# Editing a nanobody against a Xanthomonas diguanylate cyclase

The target is a diguanylate cyclase from Xanthomonas.

Target sequence: MMRQLEYRASHDVLTALPNRREAERVLQQWLDEAQAGGAPLALALADIDHFKRINDAHGHEVGDAVLRAVGEVLADQEHAHCFAARHGGEEFLLAVTGLEAAHARALFEQQRQRLGTIAIAADEATVQCTASMGMAMSNEAHSRRELLALADRRLYHAKRQGRDRLIDQ

Starting nanobody, numbered sequentially along the chain: QVQLQESGGGLVQAGGSLRLSCKASGITVSIYMMTWYRQAPGKERELVALIAKDGLTVTVDSVKGRFTISRDNVQNTVYLEMNNLKPEDTAVYYCNALLVEELDNYWGQGTQVTVSS

Backbone model:
Amino acid sequence: MMRQLEYRASHDVLTALPNRREAERVLQQWLDEAQAGGAPLALALADIDHFKRINDAHGHEVGDAVLRAVGEVLADQEHAHCFAARHGGEEFLLAVTGLEAAHARALFEQQRQRLGTIAIAADEATVQCTASMGMAMSNEAHSRRELLALADRRLYHAKRQGRDRLIDQ
Amino acid sequence: QVQLQESGGGLVQAGGSLRLSCKASGITVSIYMMTWYRQAPGKERELVALIAKDGLTVTVDSVKGRFTISRDNVQNTVYLEMNNLKPEDTAVYYCNALLVEELDNYWGQGTQVTVSS
């Protein structure tokens, strides 16, 4: 009972991923470790491209199916060094500890491409999506808020530059 | 002991083709994310292509449609097929094996690719 209640307080019901509050807790822990001279932290914020269009064209049940599929893809990579969470309605957070920037970028790019393989049947159509990502490394920020803000700014630029891409500068 | 041995580099004319090989020993390539990186003189190392353990491949926009990554699990080898080569593809190409679950990270020594105009 208590463990089920703690799980529900930390996880998003639709995607089964950790929720925003749990993500902020894990990020603070990993950032503290990086700032103490430990393993580096890499963070990415991801948005599902054109998610409003999916809902408008196919209804919210299809949109929810897309979000659920995103959750399944991101959860498949979850382990002691990798973390994924639902950060907002169509926004997801990915983090990895122990990798330098080049490797973290490769990992996030792999995950971004995996999101592009999602296919949801909607009546006579197949719904697919892409994701835009902004990435930041722990050595680029002094606080969790600054790190998130940097990743968010780069996510914004990814969308402005045409979506379906990762920006890490 | 883990070793990644790249081969297949060399000098080629613009528009030509090369096939790079990365033969692994001490690990099984099918459980690693296998990645090709390249580094041109004076530049940062950059991602070129990867193949995930489930077979998903990623190539960066600058080489999309020209480069193909593949894996032969029987020979324990990863390939990068490079077509329509351009002078800007000139670099040392490195094979990398990453298993994030264990933070296992192995590099090859690199193979030079030089594309002349």
């Amino acid at each position: 009972m208590m463990r089920q209640l703690e799980y529900r307080a930390s996880h998003d019901v639709l995607t089964a991923l950790p929720n925003r509050r749990e993500a902020e807790r894990v990020l603070q822990q990993w950032l503290d470790e990086a700032q103490a001279g430990g393993a580096p932290l890499a963070l990415a914020l991801a948005d599902i491209d054109h998610f409003k269009r999916i809902n408008d064209a196919h209804g919210h049940e299809v949109g929810d199916a897309v979000l659920r599929a995103v959750g399944e893809v991101l959860a498949d990579q979850e382990h002691a060094h990798c973390f994924a969470a639902r950060h907002g309605g169509e926004e997801f957070l990915l983090a990895v500890t122990g990798l330098e920037a080049a490797h973290a970028r490769a990992l996030f790019e792999q995950q971004r491409q995996r999101l592009g393989t999602i296919a949801i049947a909607a009546d006579e159509a197949t719904v697919q999506c892409t994701a835009s990502m902004g990435m930041a490394m722990s050595n680029e920020a002094h606080s969790r808020r600054e790190l998130l803000a940097l990743a968010d700014r780069r996510l914004y630029h990814a969308k402005r530059q045409g979506r379906d891409r990762l920006i890490d500068q | 002991q883990v070793q990644l041995q790249e081969s297949g580099g060399g000098l080629v004319q613009a528009g030509g083709s090369l096939r790079l090989s990365c033969k692994a020993s001490g690990i099984t390539v099918s459980i690693y994310m296998m990645t090709w990186y390249r580094q041109a003189p004076g530049k940062e190392r950059e991602l070129v292509a990867l193949i995930a353990k489930d077979g998903l491949t990623v190539t960066v926009d600058s080489v999309k449609g020209r480069f193909t990554i593949s894996r032969d699990n029987v020979q324990n080898t990863v390939y990068l097929e490079m077509n329509n080569l351009k002078p800007e593809d000139t670099a040392v190409y490195y094979c990398n094996a990453l298993l994030v679950e264990e933070l296992d990270n192995y590099w090859g020594q690199g193979t030079q690719v030089t594309v002349s105009s």

All structures and outcomes here are computed predictions, and none has been checked by experiment.

## 1. V58R

The binder's V58, in CDR2, rests against E109 and Q113 on a target helix. Should we consider V58R a predicted downgrade from the starting design?

Result: Yes, a large one. The mutant has no reliable pose. Arginine could in principle pair with the target's E109, but a long, charged side chain may not fit where compact valine sits.

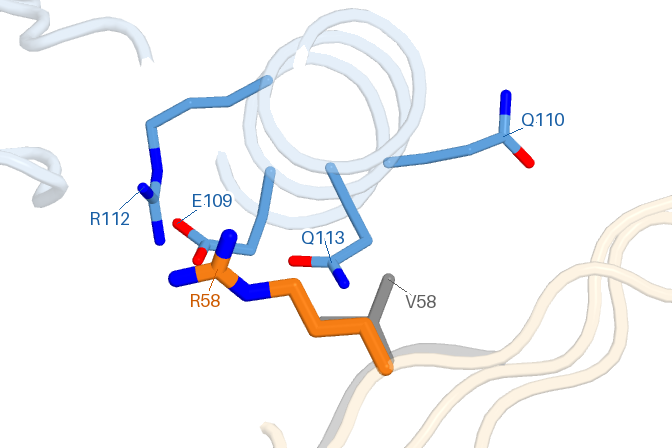
V58R overlaid on the earlier pose near target E109, Q110, R112 and Q113, with the old side chain gray, the new one orange and target residues blue. These views use one predicted model apiece and draw its polar contacts as dashes; some don't hold up in repeat predictions, and the text doesn't count them.

## 2. L98F and V100K

In CDR3, the binder's L98 touches the target's L99, while V100 touches the target's H79 and L107. Do L98F and V100K together reduce predicted affinity?

Result: Yes, it seems to fall sharply, and the binding position becomes uncertain. The ring may crowd its neighbors, or lysine may bring charge into a largely nonpolar patch; we cannot separate the two.

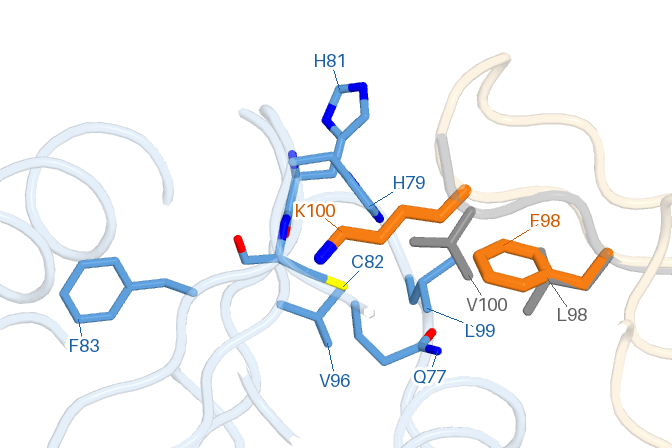
L98F and V100K overlaid on the earlier pose near target H79, C82, V96 and L99.

## 3. L99N and V100I

The binder's own L99 makes no lasting target contact, and V100 lies against the target's H79 and L107. Does pairing L99N with V100I help or hurt predicted binding?

Result: It helps, and both edits are carried forward. N99 still has no steady partner, while I100 meets the target's H79, H81, V96 and L99. Its extra carbon may fill the patch better, though neither edit is tested alone.

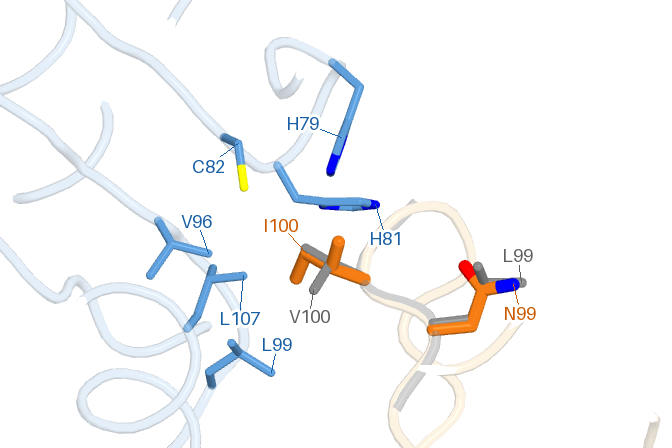
L99N and V100I with target H79, H81, V96, L99 and L107.

## 4. L103A

The binder's L103, in CDR3, lies against the target's loop residues H81 and G98. Is L103A a predicted step down from the best design so far?

Result: Yes, a steep one. No dependable pose emerges. Alanine probably leaves empty the space that leucine fills between these loops.

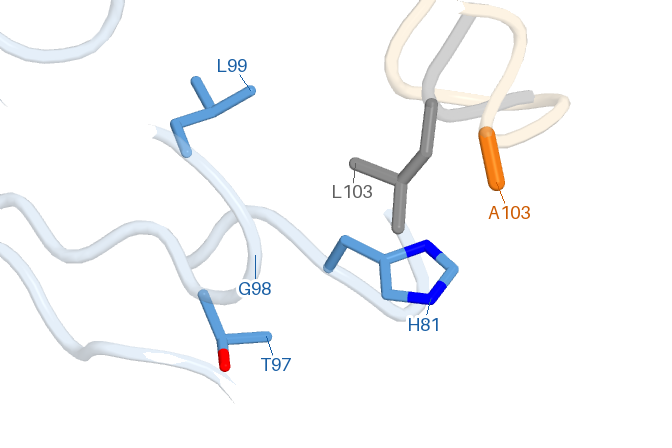
L103A with target H81, T97, G98 and L99.

## 5. L103N

Consider the same binder leucine, beside the target's H81 and G98. Does L103N lower expected affinity?

Result: Yes, it appears to drop greatly, again without a trustworthy pose. Asparagine has roughly leucine's outline but is polar, suggesting that nonpolar character matters along with shape.

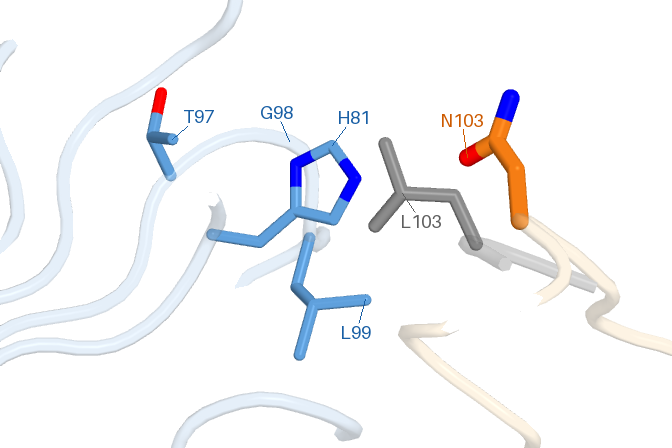
L103N with target H81, T97, G98 and L99.

## 6. L50D and L98Y

The binder's L50, in CDR2, touches the target's helical A106 and Q110, and L98 touches the target's L99. In the model, do L50D and L98Y help or hurt?

Result: They hurt badly, leaving the placement unresolved. Burying aspartate against the helix could be costly, and so could forcing in a tyrosine. Both mutants with a ring at 98 fare poorly, but each carries another edit.

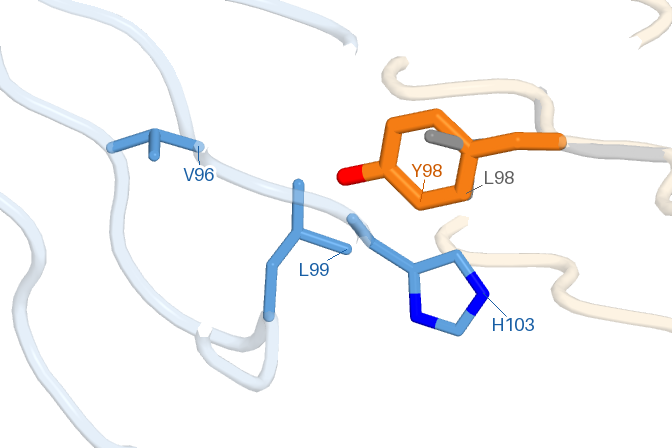
L98Y overlaid on the earlier pose near target V96, L99 and H103.

## 7. L50F

Now only the binder's L50 changes, where it meets the target's A106 and Q110. Would we call L50F a predicted downgrade?

Result: Yes, a severe one, with no convincing pose. Phenylalanine keeps the position nonpolar, so the likely trouble is a broad, rigid ring in a tight space.

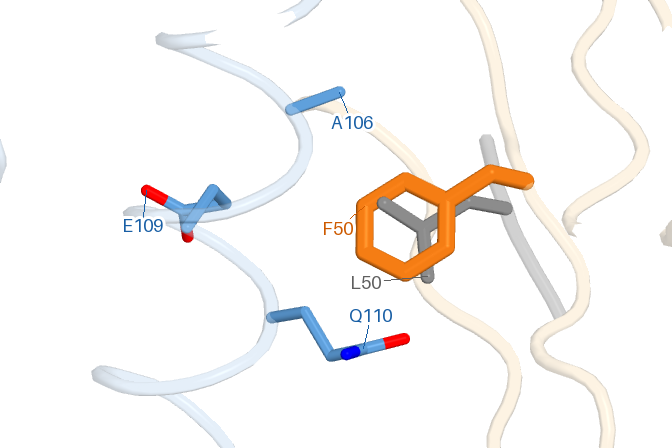
L50F with target A106, E109 and Q110.

## 8. N105S

The binder's N105, in CDR3, leans on the target's H103 and hydrogen-bonds to it. Does N105S weaken predicted binding?

Result: No, binding seems to strengthen, and the edit joins the best design so far. Serine keeps the hydrogen bond without pressing against the histidine. Meanwhile, the binder's I100 trades the target's H81 and V96 for C82. A smaller side chain may let the loop settle, although the contacts alone do not explain the gain.

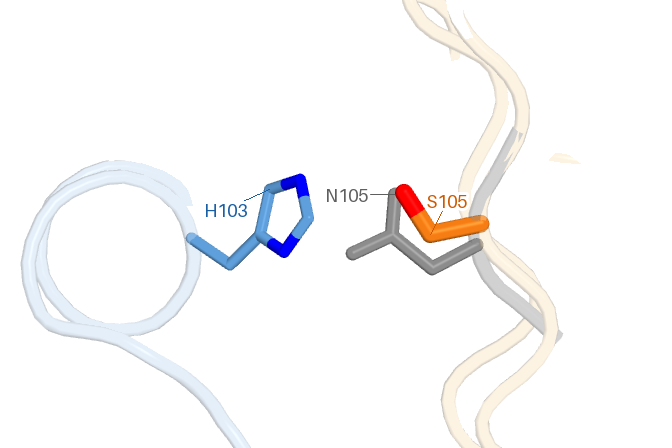
N105S with target H103.

## 9. L56R and L103I

The binder's L56, in CDR2, sits against the target's Q113 and R114, and L103 touches the target's H81. Are L56R and L103I expected to help or hurt?

Result: They hurt greatly, and the pose is in doubt. The new arginine may repel the target's R114, or isoleucine's branching near the backbone may suit the loops poorly. Either could be responsible.

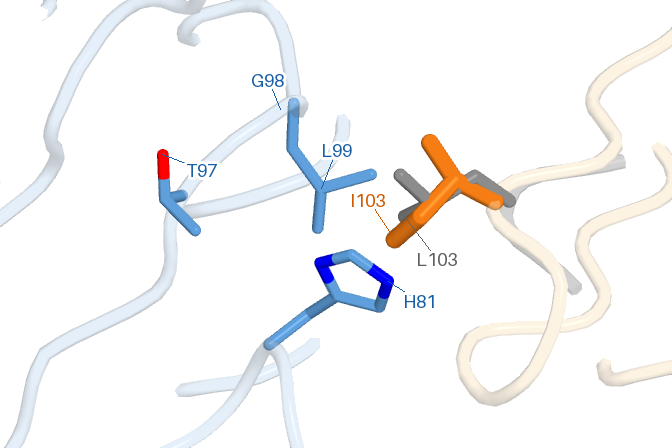
L103I with target H81, T97, G98 and L99.

## 10. L50I

We return to the binder's L50, against the target's A106 and Q110. Does the prediction make L50I a downgrade?

Result: No, it is essentially a lateral move, and leucine stays. Isoleucine keeps the contact with the target's A106 but loses Q110. Set beside phenylalanine, this suggests room for a medium aliphatic side chain and little more.

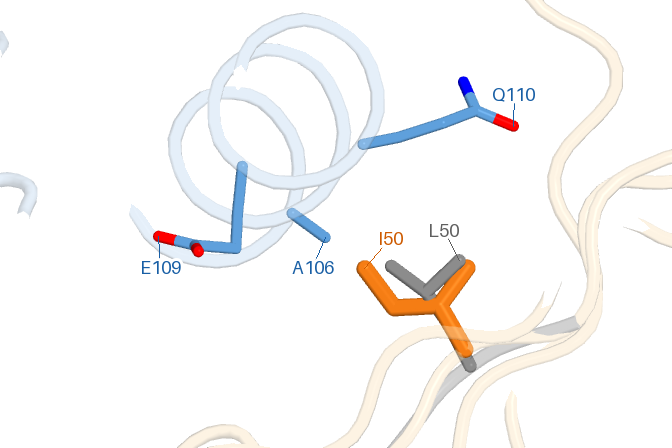
L50I with target A106, E109 and Q110.

## 11. I100D

The binder's I100 now nestles against the target's H79, C82 and L99. Does I100D reduce modelled affinity?

Result: Yes, it seems to decrease steeply. Aspartate hydrogen-bonds to the target's H79 but gives up C82 and L99, while the binder's V58 picks up the target's E109. The polar bond apparently cannot repay the lost nonpolar contact.

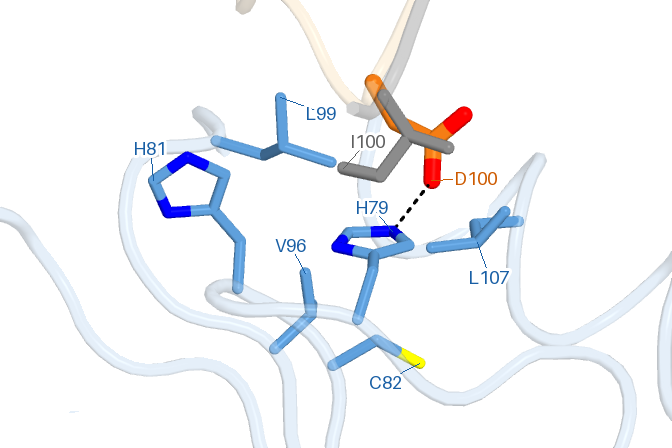
I100D with target H79, H81, C82, V96 and L99.

## 12. L56A and E101D

The binder's L56 covers the target's Q113 and R114, and E101, in CDR3, touches the target's H79. Does shortening both, with L56A and E101D, help or hurt the predicted interface?

Result: It hurts considerably. D101 hydrogen-bonds to the target's H79, but A56 has no steady contact. The binder's M33 and A52 leave the target's Q110, and its D54 loses a salt bridge to the target's R114. This hints that bulk at 56 supports CDR2, though E101D may share the blame.

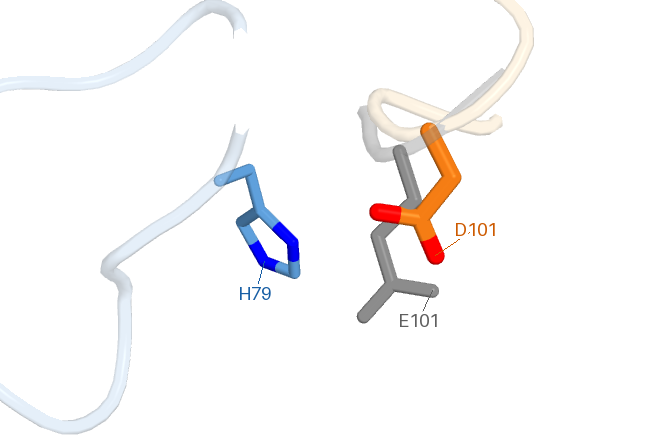
E101D with target H79.

## 13. L103Y

In the best design so far, the binder's L103 touches the target's H81. Should L103Y count as a predicted step backward?

Result: Yes, a big one. Tyrosine reaches the target's H81, T97 and G98, hydrogen-bonding to H81 and the T97 backbone. The binder's I100 swaps the target's C82 for V96, and its V58 gains the target's E109. These richer contacts do not explain the decline; perhaps the ring displaces a loop that leucine fits closely.

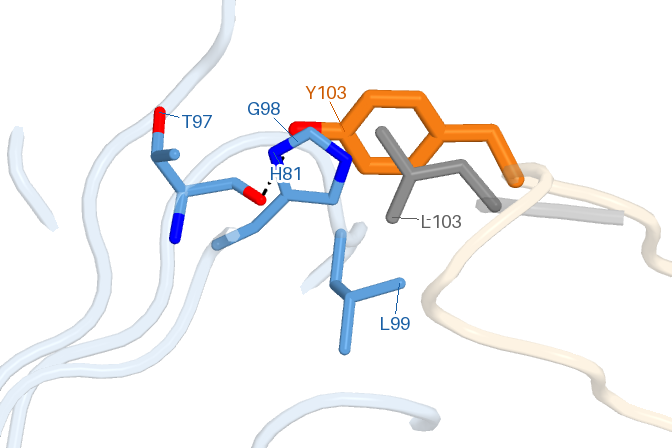
L103Y with target H81, T97, G98 and L99.

## 14. D54Q

The binder's D54, in CDR2, forms a salt bridge with the target's R114. Does D54Q lessen expected affinity?

Result: Yes, it appears to fall a long way. Neutral glutamine loses the bridge and only grazes the target's Q77, while the binder's N96 gains contact with the target's H103. The charge pair is probably an important anchor.

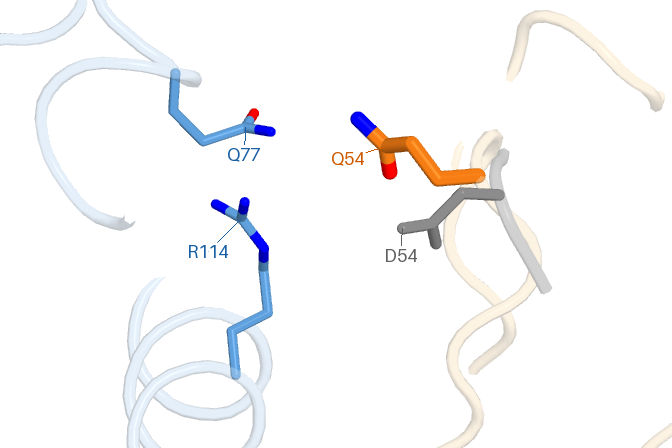
D54Q with target Q77 and R114.

## 15. I100W

Take the binder's I100 again, among the target's H79, C82 and L99. Is I100W predicted to help or hurt?

Result: Neither, so isoleucine stays. Tryptophan keeps the target's H79 and C82 and exchanges L99 for L107. This patch seems to tolerate bulk far better than it tolerates aspartate's charge.

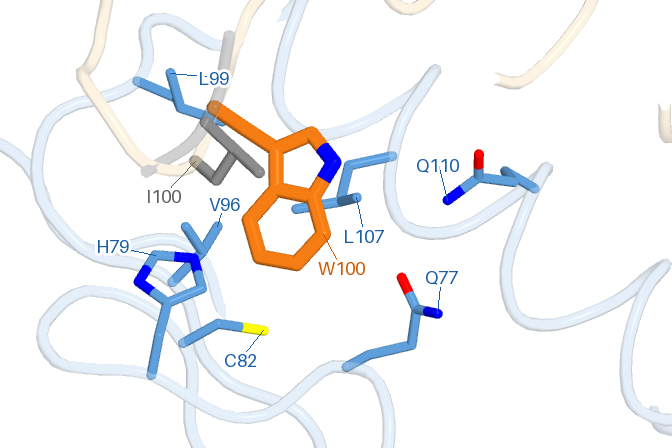
I100W with target H79, C82, L99 and L107.

## 16. L56F

The binder's L56 lies across the target's Q113 and R114. Is L56F a predicted downgrade from the best design so far?

Result: No, it is an upgrade, and we keep it. The ring spans the target's Q110, Q113, R114 and T117. The binder's V58 gains the target's Q110, and its T59 backbone hydrogen-bonds to the target's Q113. In exchange, the binder's M33 leaves the target's A106 and Q110, and A52 also leaves Q110. A flat ring probably covers this stretch of helix better than leucine.

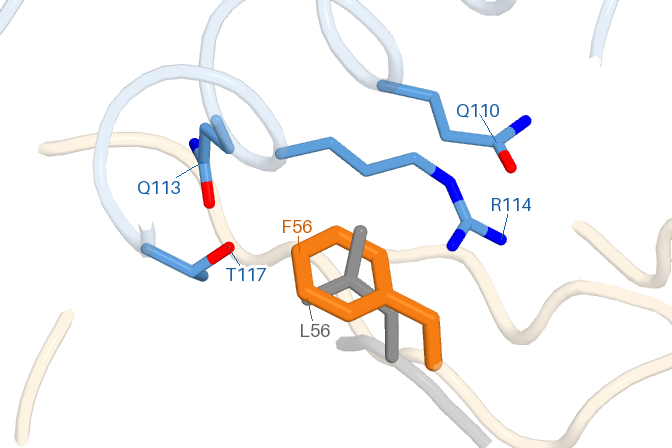
L56F with target Q110, Q113, R114 and T117.

## What this target wants from a binder

The best design overall carries L56F, L99N, V100I and N105S. Its predicted binding is far better than the start's, and its interface is modelled with confidence.

Final sequence: QVQLQESGGGLVQAGGSLRLSCKASGITVSIYMMTWYRQAPGKERELVALIAKDGFTVTVDSVKGRFTISRDNVQNTVYLEMNNLKPEDTAVYYCNALNIEELDSYWGQGTQVTVSS

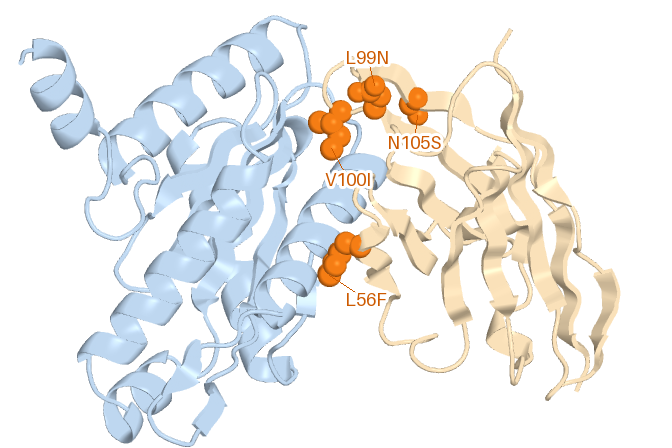
The final complex, with the target pale blue, the binder pale orange and the side chains that differ from the start as orange spheres.

Along the target's helix, the predictions favor an aromatic ring at binder position 56 and a negative charge at 54, facing the target's R114. They favor leucine or isoleucine at 50 and compact valine over arginine at 58. The binder's framework residues Y37, L47 and W107 also meet this helix but are never varied.

In CDR3, the predictions favor a sizable nonpolar side chain at 100, against the target's H79 and C82, and leucine at 103, beside the target's H81 and G98. Serine suits 105, joining the binder's N96 in hydrogen-bonding to the target's H103.

They disfavor phenylalanine at 50, neutral glutamine at 54, aspartate at 100, and shrinking, enlarging or making polar the leucine at 103. Rings at 98, aspartate at 50, and arginine or alanine at 56 are suspect only from paired edits. As aspartate at 100 and tyrosine at 103 show, a new hydrogen bond is no guarantee of better predicted binding.